# Exploring a minibinder's interface with AT16150p

The target is AT16150p, a fruit fly (Drosophilinae) protein, or possibly one domain of it. Its binding site is mostly helical, mixing methionines and other hydrophobic residues with acidic ones.

Target sequence: MDDFDFSSPPPEVRTVHTHTLNDEQLKDCEAAFALFDDDNAKVIPIKLLRDCLRAVAHNPPENEIQDYITEIDTDGSGELYLSDFLYIMSKRYENLTVEDEVILAFKVFDKDGSGFIHENEFRQIMTEYGDEMEEDEIEEMIRDADANTELKIDYVRFVTMMMET

Starting binder, 91 residues in three helices: SRRQRFGNKLERVLARLWELLDEAIEALVEEDDPEEIEALGEQIEEILAMMAIVQMFIYWANGGGGDEEFRERIRRIAVKVEELLRRKRKQ

Predicted complex (target, then binder):
């Protein structure tokens, strides 16, 4: 029988979250957090959350950052504990595959959110950032990606096809 | 083979992207203008995105070996970025 007293508000208590990270993931996340935890206190200013996430290749939009902050900073302290960071990364790893990471990368170039990148846009990106690539190699990549030859790359379909080999 | 030669070229593209990333981060650390900071941040995001895409093509060129190796290569990008930022903060 639980004898909880509802007649007064509970003390301001920060939720302590658990994580589901495997050993390798845990070491990566602890190393990332340690970059900003000079005192090894297991706590850093919450404004550094974005920097910690970047250190483990997670670069969400600002509205997602604010959602994380709302969920974890329930006591309003402005602090990010190691346990909070591990919890966030547990949810990320549970929800993302390697395919999802590459799809998110393509979304950086899909400014309109259409789900497509025009072949000319892909060619420009490959030329700008892939200057070791010959034009015929870029065209071969495009042919593999656009089975219907509609001049648009459905990059979710393309990533799925490429990762199935 | 063609696929292996293609993969070797992609490794050199990835190496060039690391150089561009290093240059962009050094510029960001020294920049004070909010508009330029935002523009450099967008450039860095594009470079990181392209690095992930190139690594997918390298993965494909190598015959689809191990998701763990591919995931580790993506993580090294993030570690390098934070190492560079920490070095610049300390001067």
């Amino acid at each position: 029988m639980d004898d909880f007293d509802f007649s007064s508000p509970p003390p301001e208590v920060r939720t302590v979250h658990t994580h589901t990270l495997n050993d390798e993931q845990l070491k990566d996340c602890e190393a990332a957090f340690a970059l900003f935890d000079d005192d090894n206190a297991k706590v850093i200013p919450i404004k550094l959350l974005r920097d910690c996430l970047r250190a483990v290749a997670h670069n969400p939009p600002e509205n997602e950052i604010q959602d994380y902050i709302t969920e974890i900073d329930t006591d309003g302290s402005g602090e990010l504990y190691l346990s909070d960071f591990l919890y966030i990364m547990s949810k990320r790893y549970e929800n993302l595959t390697v395919e999802d990471e590459v799809i998110l990368a393509f979304k950086v170039f899909d400014k309109d959110g259409s789900g497509f990148i025009h072949e000319n846009e892909f060619r420009q990106i490959m030329t700008e950032y892939g200057d070791e690539m010959e034009e015929d190699e870029i065209e071969e990549m495009i042919r593999d990606a656009d089975a219907n030859t509609e001049l648009k790359i459905d990059y979710v379909r393309f990533v799925t096809m490429m990762m199935e080999t | 083979s063609r696929r292996q030669r293609f993969g070797n070229k992609l490794e050199r593209v990835l190496a060039r992207l690391w150089e561009l990333l290093d240059e962009a981060i050094e510029a960001l650390v020294e920049e004070d203008d909010p508009e330029e900071i935002e523009a450099l941040g967008e450039q860095i995001e594009e470079i990181l995105a392209m690095m992930a895409i190139v690594q997918m093509f390298i993965y494909w060129a190598n015959g689809g070996g191990g998701d763990e190796e591919f995931r580790e290569r993506i993580r090294r990008i993030a570690v390098k970025v934070e190492e560079l930022l920490r070095r610049k903060r300390k001067q």

All complexes here are modelled, and all binding outcomes are predicted rather than measured. Each candidate mutates the best binder so far, called the parent.

## 1. M56I and F57I

Problem: On binder helix 2, Met56 touches target Val159 and Met162, while Phe57 touches target Phe122, Met141, Phe158 and Met162. Does the M56I/F57I candidate lose affinity?

Solution: Yes, predicted affinity falls sharply. Ile57 keeps only Met162, and Ile56 loses Val159 and Met162. Branched isoleucines may lack the reach, though neither mutation is tested alone.

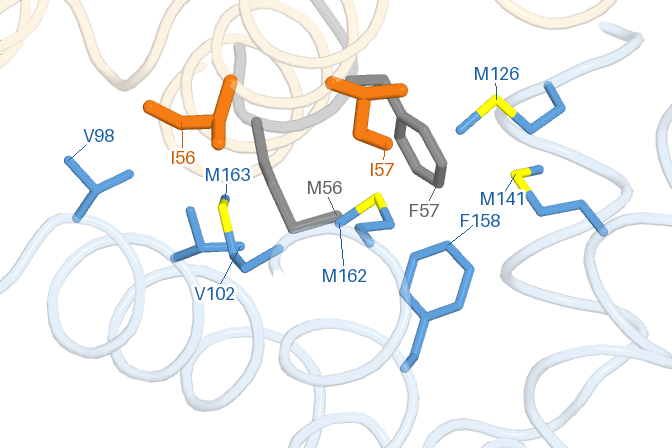
M56I and F57I near target Met141 and Met162, with old side chains gray, new ones orange and target residues blue. Here and below, any dashes link polar atoms that lie close in one sampled model; some don't hold up in repeat predictions, and the text doesn't count them.

## 2. A49W and F57L

Problem: Binder Ala49, also on helix 2, rests against target Ala105, Val108 and Phe109; binder Phe57 meets target Phe122. Do A49W and F57L together improve or worsen binding?

Solution: They greatly worsen predicted binding, and no reliable pose emerges. Tryptophan may be too bulky, but the two effects are not separated.

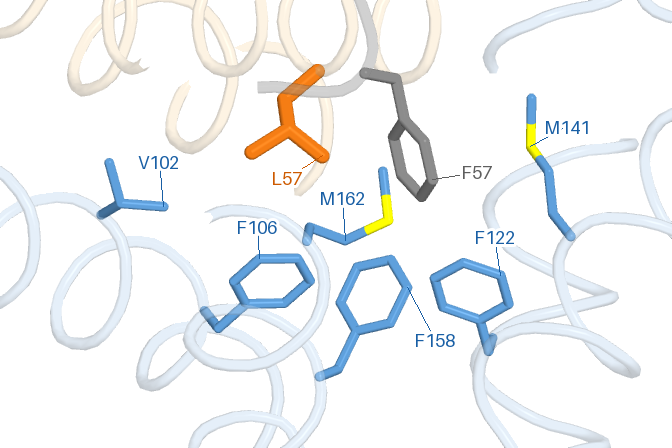
F57L near target Phe122, Met141 and Phe158.

## 3. A49Q

Problem: A49Q alone replaces the methyl group facing target Ala105, Val108 and Phe109. Does this candidate gain or lose affinity?

Solution: It loses much of its predicted affinity, and its placement is uncertain. The target helix probably lies too close to admit glutamine.

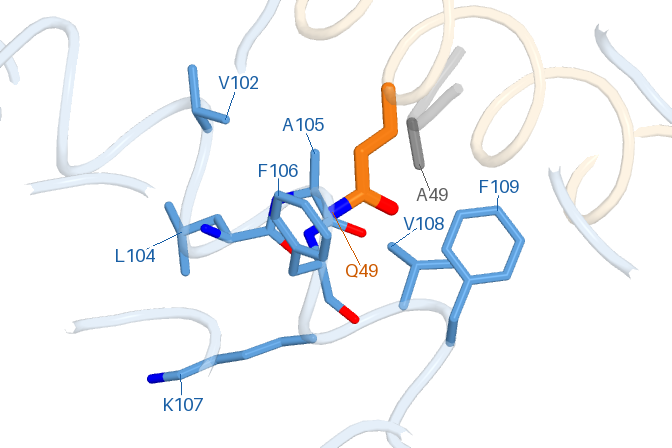
A49Q laid onto the parent's pose, beside target Ala105, Val108 and Phe109.

## 4. K9H and A49W

Problem: Lys9, on binder helix 1, forms a salt bridge with target Glu137, and binder Ala49 touches target Ala105. Should I prioritize K9H with A49W?

Solution: No, predicted binding falls steeply, leaving no trustworthy complex. Crowding at 49 and the loss of charge with mostly neutral histidine could both contribute.

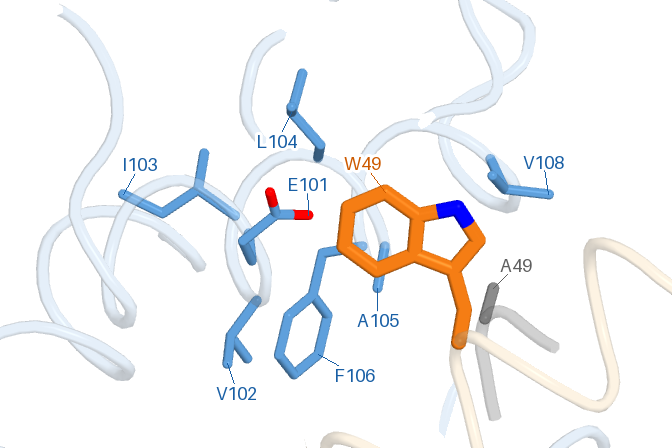
A49W overlaid on the parent's pose, near target Ala105 and Val108.

## 5. I53L and F57M

Problem: Binder Ile53, on helix 2, contacts target Ala105, Phe106 and Phe109; binder Phe57 contacts target Phe158. Claim: the I53L/F57M candidate and the parent bind about equally. True or false?

Solution: False; it is predicted to bind far worse, with no dependable pose. Both replacements are hydrophobic, suggesting that shape matters at one or both positions.

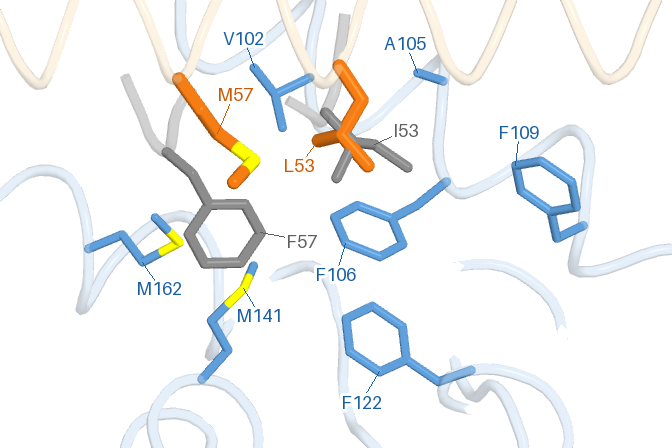
I53L and F57M among target Phe106, Phe109 and Phe122.

## 6. K9F

Problem: Binder Lys9 pairs with target Glu137. What does K9F do to affinity?

Solution: It lowers predicted affinity greatly, and the binder cannot be placed reliably. Phenylalanine cannot form a salt bridge, so this acidic patch likely prefers a positive charge.

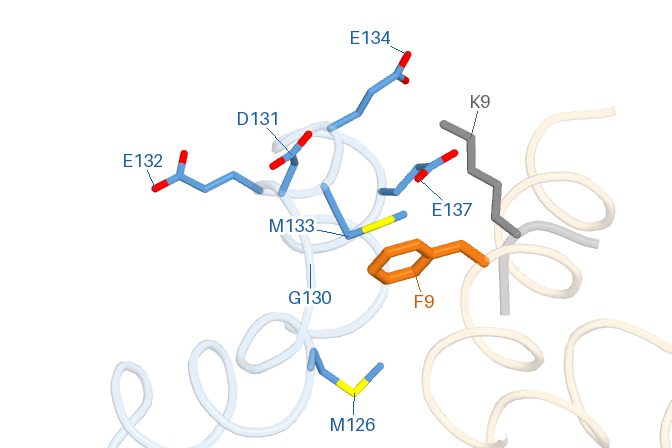
K9F near target Glu132, Met133 and Glu137.

## 7. R16E and R75Q

Problem: Binder Arg16 (helix 1) has no lasting contact, and Arg75 (helix 3) grazes target Tyr93. Does the R16E/R75Q candidate lose affinity?

Solution: Yes, the predicted loss is large. The binder shifts, with Glu16 against target Tyr129 and near Asp131, while Gln75 makes only glancing contacts. Repulsion from the acidic target is a plausible cause.

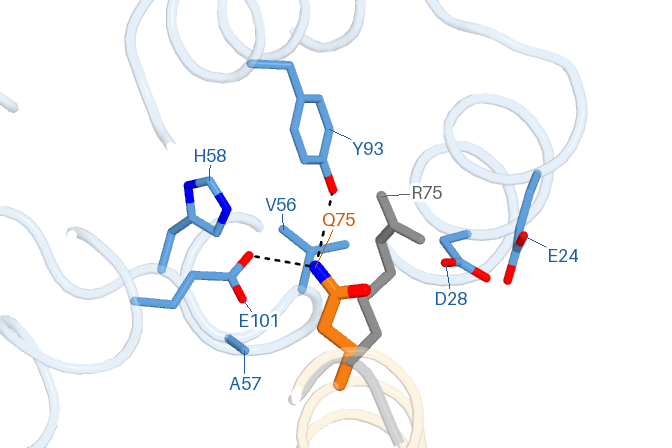
R75Q near target Asp28, Tyr93 and Glu101.

## 8. A49I and M56V

Problem: Binder Ala49 meets target Ala105, and binder Met56 reaches target Val102, Met162 and Met163. Do A49I and M56V improve or worsen binding?

Solution: They worsen predicted binding severely, giving no credible pose. Isoleucine may crowd one spot while valine underfills the other.

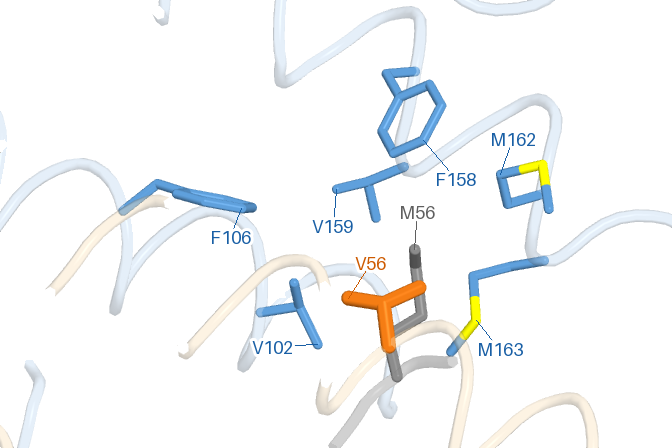
M56V beside target Val102, Met162 and Met163.

## 9. A52P

Problem: Binder Ala52 only brushes target Val102 and Ala105. Does the A52P candidate gain or lose affinity?

Solution: It is predicted to lose heavily, and its pose is unresolved. Proline lacks a backbone hydrogen-bond donor and probably distorts helix 2.

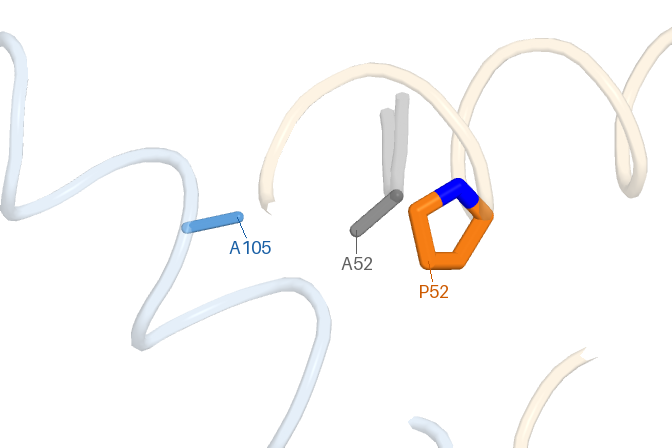
A52P laid onto the parent's pose, beside target Ala105.

## 10. I53F and I74Y

Problem: Binder Ile53 lies against target Phe106 and Phe109, while Ile74, on binder helix 3, has no consistent partner. Should I prioritize I53F with I74Y?

Solution: No, expected binding drops sharply, without a convincing complex. The larger rings might disturb the interface at 53 or the binder's own packing at 74.

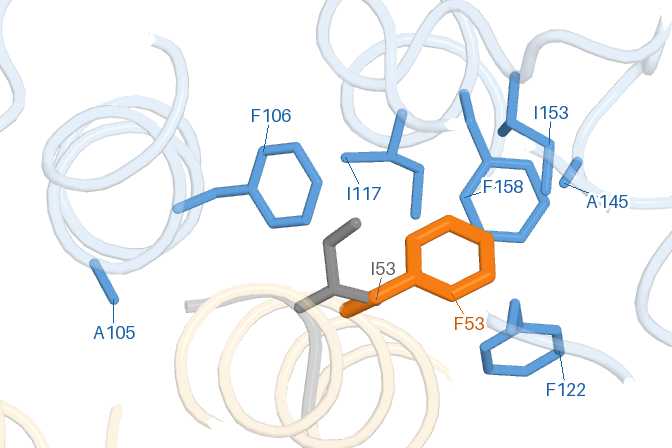
I53F near target Ala105, Phe106 and Phe122.

## 11. L17F and R71F

Problem: Binder Leu17 (helix 1) touches target Tyr129, and binder Arg71 (helix 3) skims target Val98. Claim: the L17F/R71F candidate and the parent bind about equally. True or false?

Solution: False; it is predicted to bind better and becomes the parent. Phe17 keeps Tyr129, while Phe71 covers target Val98, Glu101 and Val102. Binder Arg75 and Arg76 gain salt bridges to target Glu101 and Glu24, although binder Glu46 loses its bridge to target Lys111. Added hydrophobic packing may explain the pair's gain.

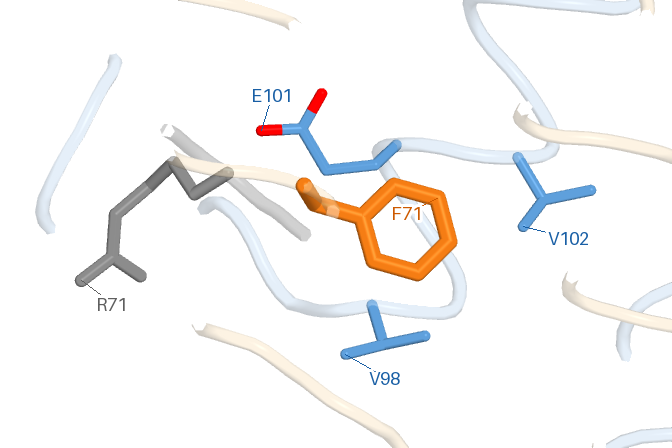
R71F beside target Val98, Glu101 and Val102.

## 12. F6L and F57L

Problem: Binder Phe6 (helix 1) touches target Met133 and Met141, and binder Phe57 also meets Met141. What do F6L and F57L do to affinity?

Solution: They raise predicted affinity, and both carry forward. Leu6 contacts target Met133 and Glu137; Leu57 trades target Met162 for Met126. Binder Arg2 gains a salt bridge to target Asp136. The smaller side chains may together let the helices settle better.

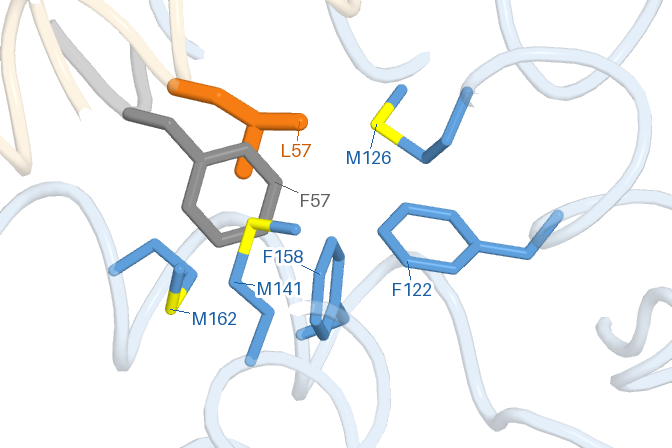
F57L among target Phe122, Met126, Met141 and Phe158.

## 13. A49I

Problem: Binder Ala49 still faces target Ala105, Val108 and Phe109. Does the A49I candidate lose affinity?

Solution: Yes, predicted affinity plunges, and no clear pose remains. Since isoleucine is hydrophobic, size is the likely obstacle.

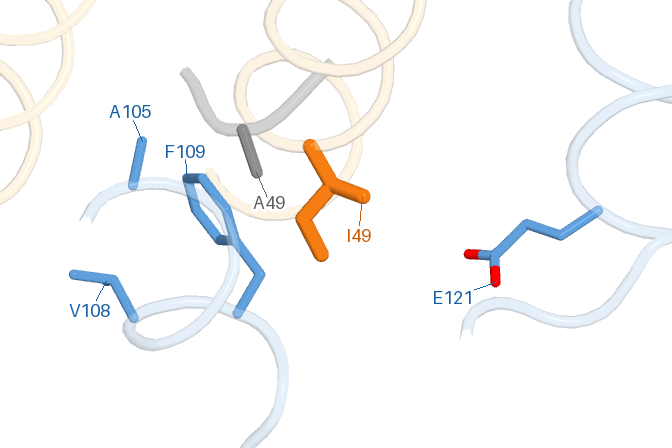
A49I near target Ala105, Val108 and Phe109.

## 14. A49L and E72Q

Problem: Binder Ala49 occupies that same patch, and Glu72 (helix 3) lightly touches target Asn22 and Gln25. Do A49L and E72Q improve or worsen binding?

Solution: They make predicted binding far worse. Leu49 meets target Phe106 and Phe109, and Gln72 hydrogen-bonds to target Glu101, but the binder moves and its Lys9 and Arg12 lose packing. Leucine's bulk may force the move.

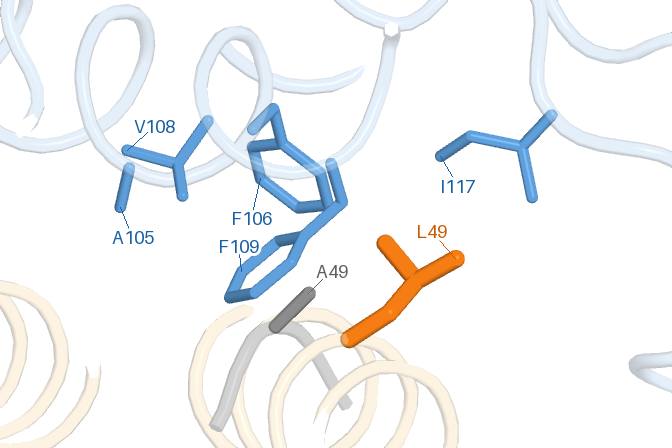
A49L near target Ala105, Phe106 and Phe109.

## 15. E83Q

Problem: Glu83, on binder helix 3, has no stable target contact. Does the E83Q candidate gain or lose affinity?

Solution: It gains predicted affinity and becomes the parent. Gln83 hydrogen-bonds to the backbone of target Asp28 and Ala55 and nestles against Ala31, Ala32 and Leu35. A neutral amide that can donate hydrogen bonds probably suits this largely nonpolar pocket better than a carboxylate.

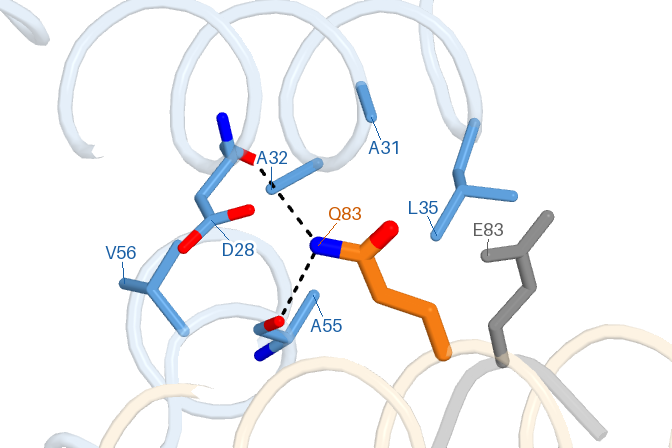
E83Q among target Asp28, Leu35 and Ala55.

## 16. E46A and L57E

Problem: On binder helix 2, Glu46 touches target Phe109, and Leu57 touches target Phe122, Met126, Met141 and Phe158. Should I prioritize E46A with L57E?

Solution: No, predicted binding falls a long way. Ala46 loses Phe109, Glu57 sits by target Met141 and the like-charged Asp144, and binder Trp60 loses its hydrogen bond to Asp144. Charge in a hydrophobic pocket is likely costly, though E46A may contribute.

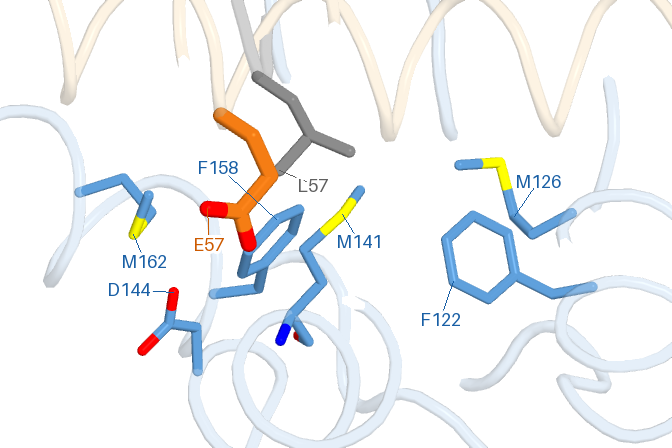
L57E near target Phe122, Met141 and Asp144.

## 17. F17E

Problem: Binder Phe17 leans on target Tyr129. Claim: the F17E candidate and the parent bind about equally. True or false?

Solution: True, predicted binding is about equal, and the parent keeps Phe17. Glu17 still touches Tyr129, suggesting a tolerant position and hinting that R71F mattered more in candidate 11.

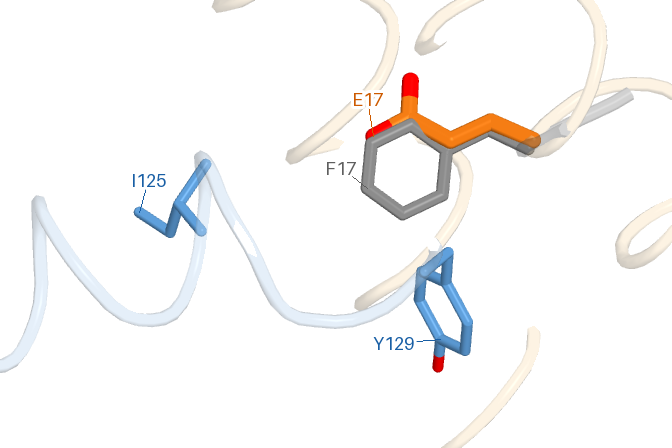
F17E beside target Ile125 and Tyr129.

## 18. Q83D

Problem: Binder Gln83 hydrogen-bonds to the target backbone at Asp28 and Ala55. What does Q83D do to affinity?

Solution: It lowers predicted affinity, so Gln83 stays. Asp83 holds no lasting contact, probably because it is shorter, charged and unable to donate those bonds.

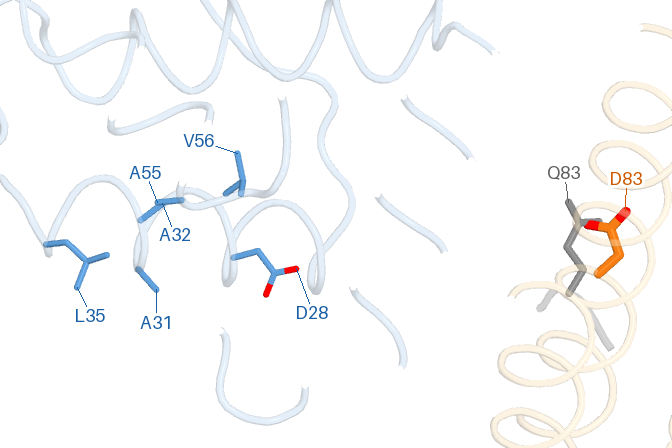
Q83D near target Asp28, Leu35 and Ala55.

## What does this target want from a binder?

The best design is candidate 15, which carries F6L, L17F, F57L, R71F and E83Q and is predicted to bind far better than the start.

Final sequence: SRRQRLGNKLERVLARFWELLDEAIEALVEEDDPEEIEALGEQIEEILAMMAIVQMLIYWANGGGGDEEFFERIRRIAVKVEQLLRRKRKQ

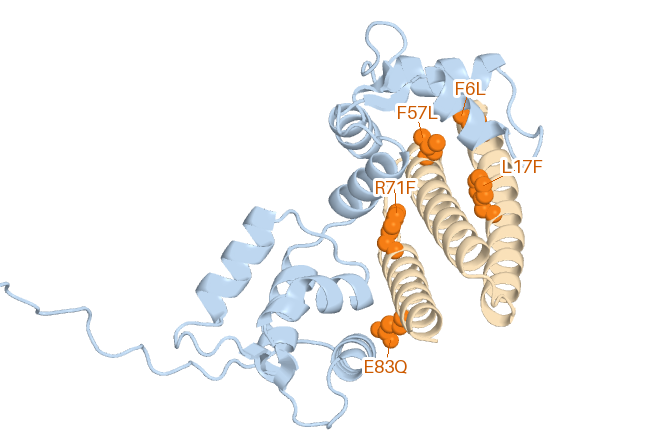
The final complex, with the target pale blue, the binder pale orange and side chains that differ from the start as orange spheres.

The predictions favor a hydrophobic face on binder helix 2: tiny Ala49 against target Ala105, Val108 and Phe109, followed by Ile53, Met56, Leu57 and Trp60. Preferences at 53, 56 and 57 rest only on paired mutations.

On helix 1, they favor Leu6 (tested together with Leu57) and positive charge, especially Lys9 opposite target Glu137, while position 17 is permissive. On helix 3, they favor aromatic Phe71 over target Val98 and Val102, arginines facing target acids, and neutral Gln83 reaching the target backbone.

They disfavor larger side chains at 49, proline at 52, loss of the charge at 9, and acids at 83 or, less certainly, at 16 and 57.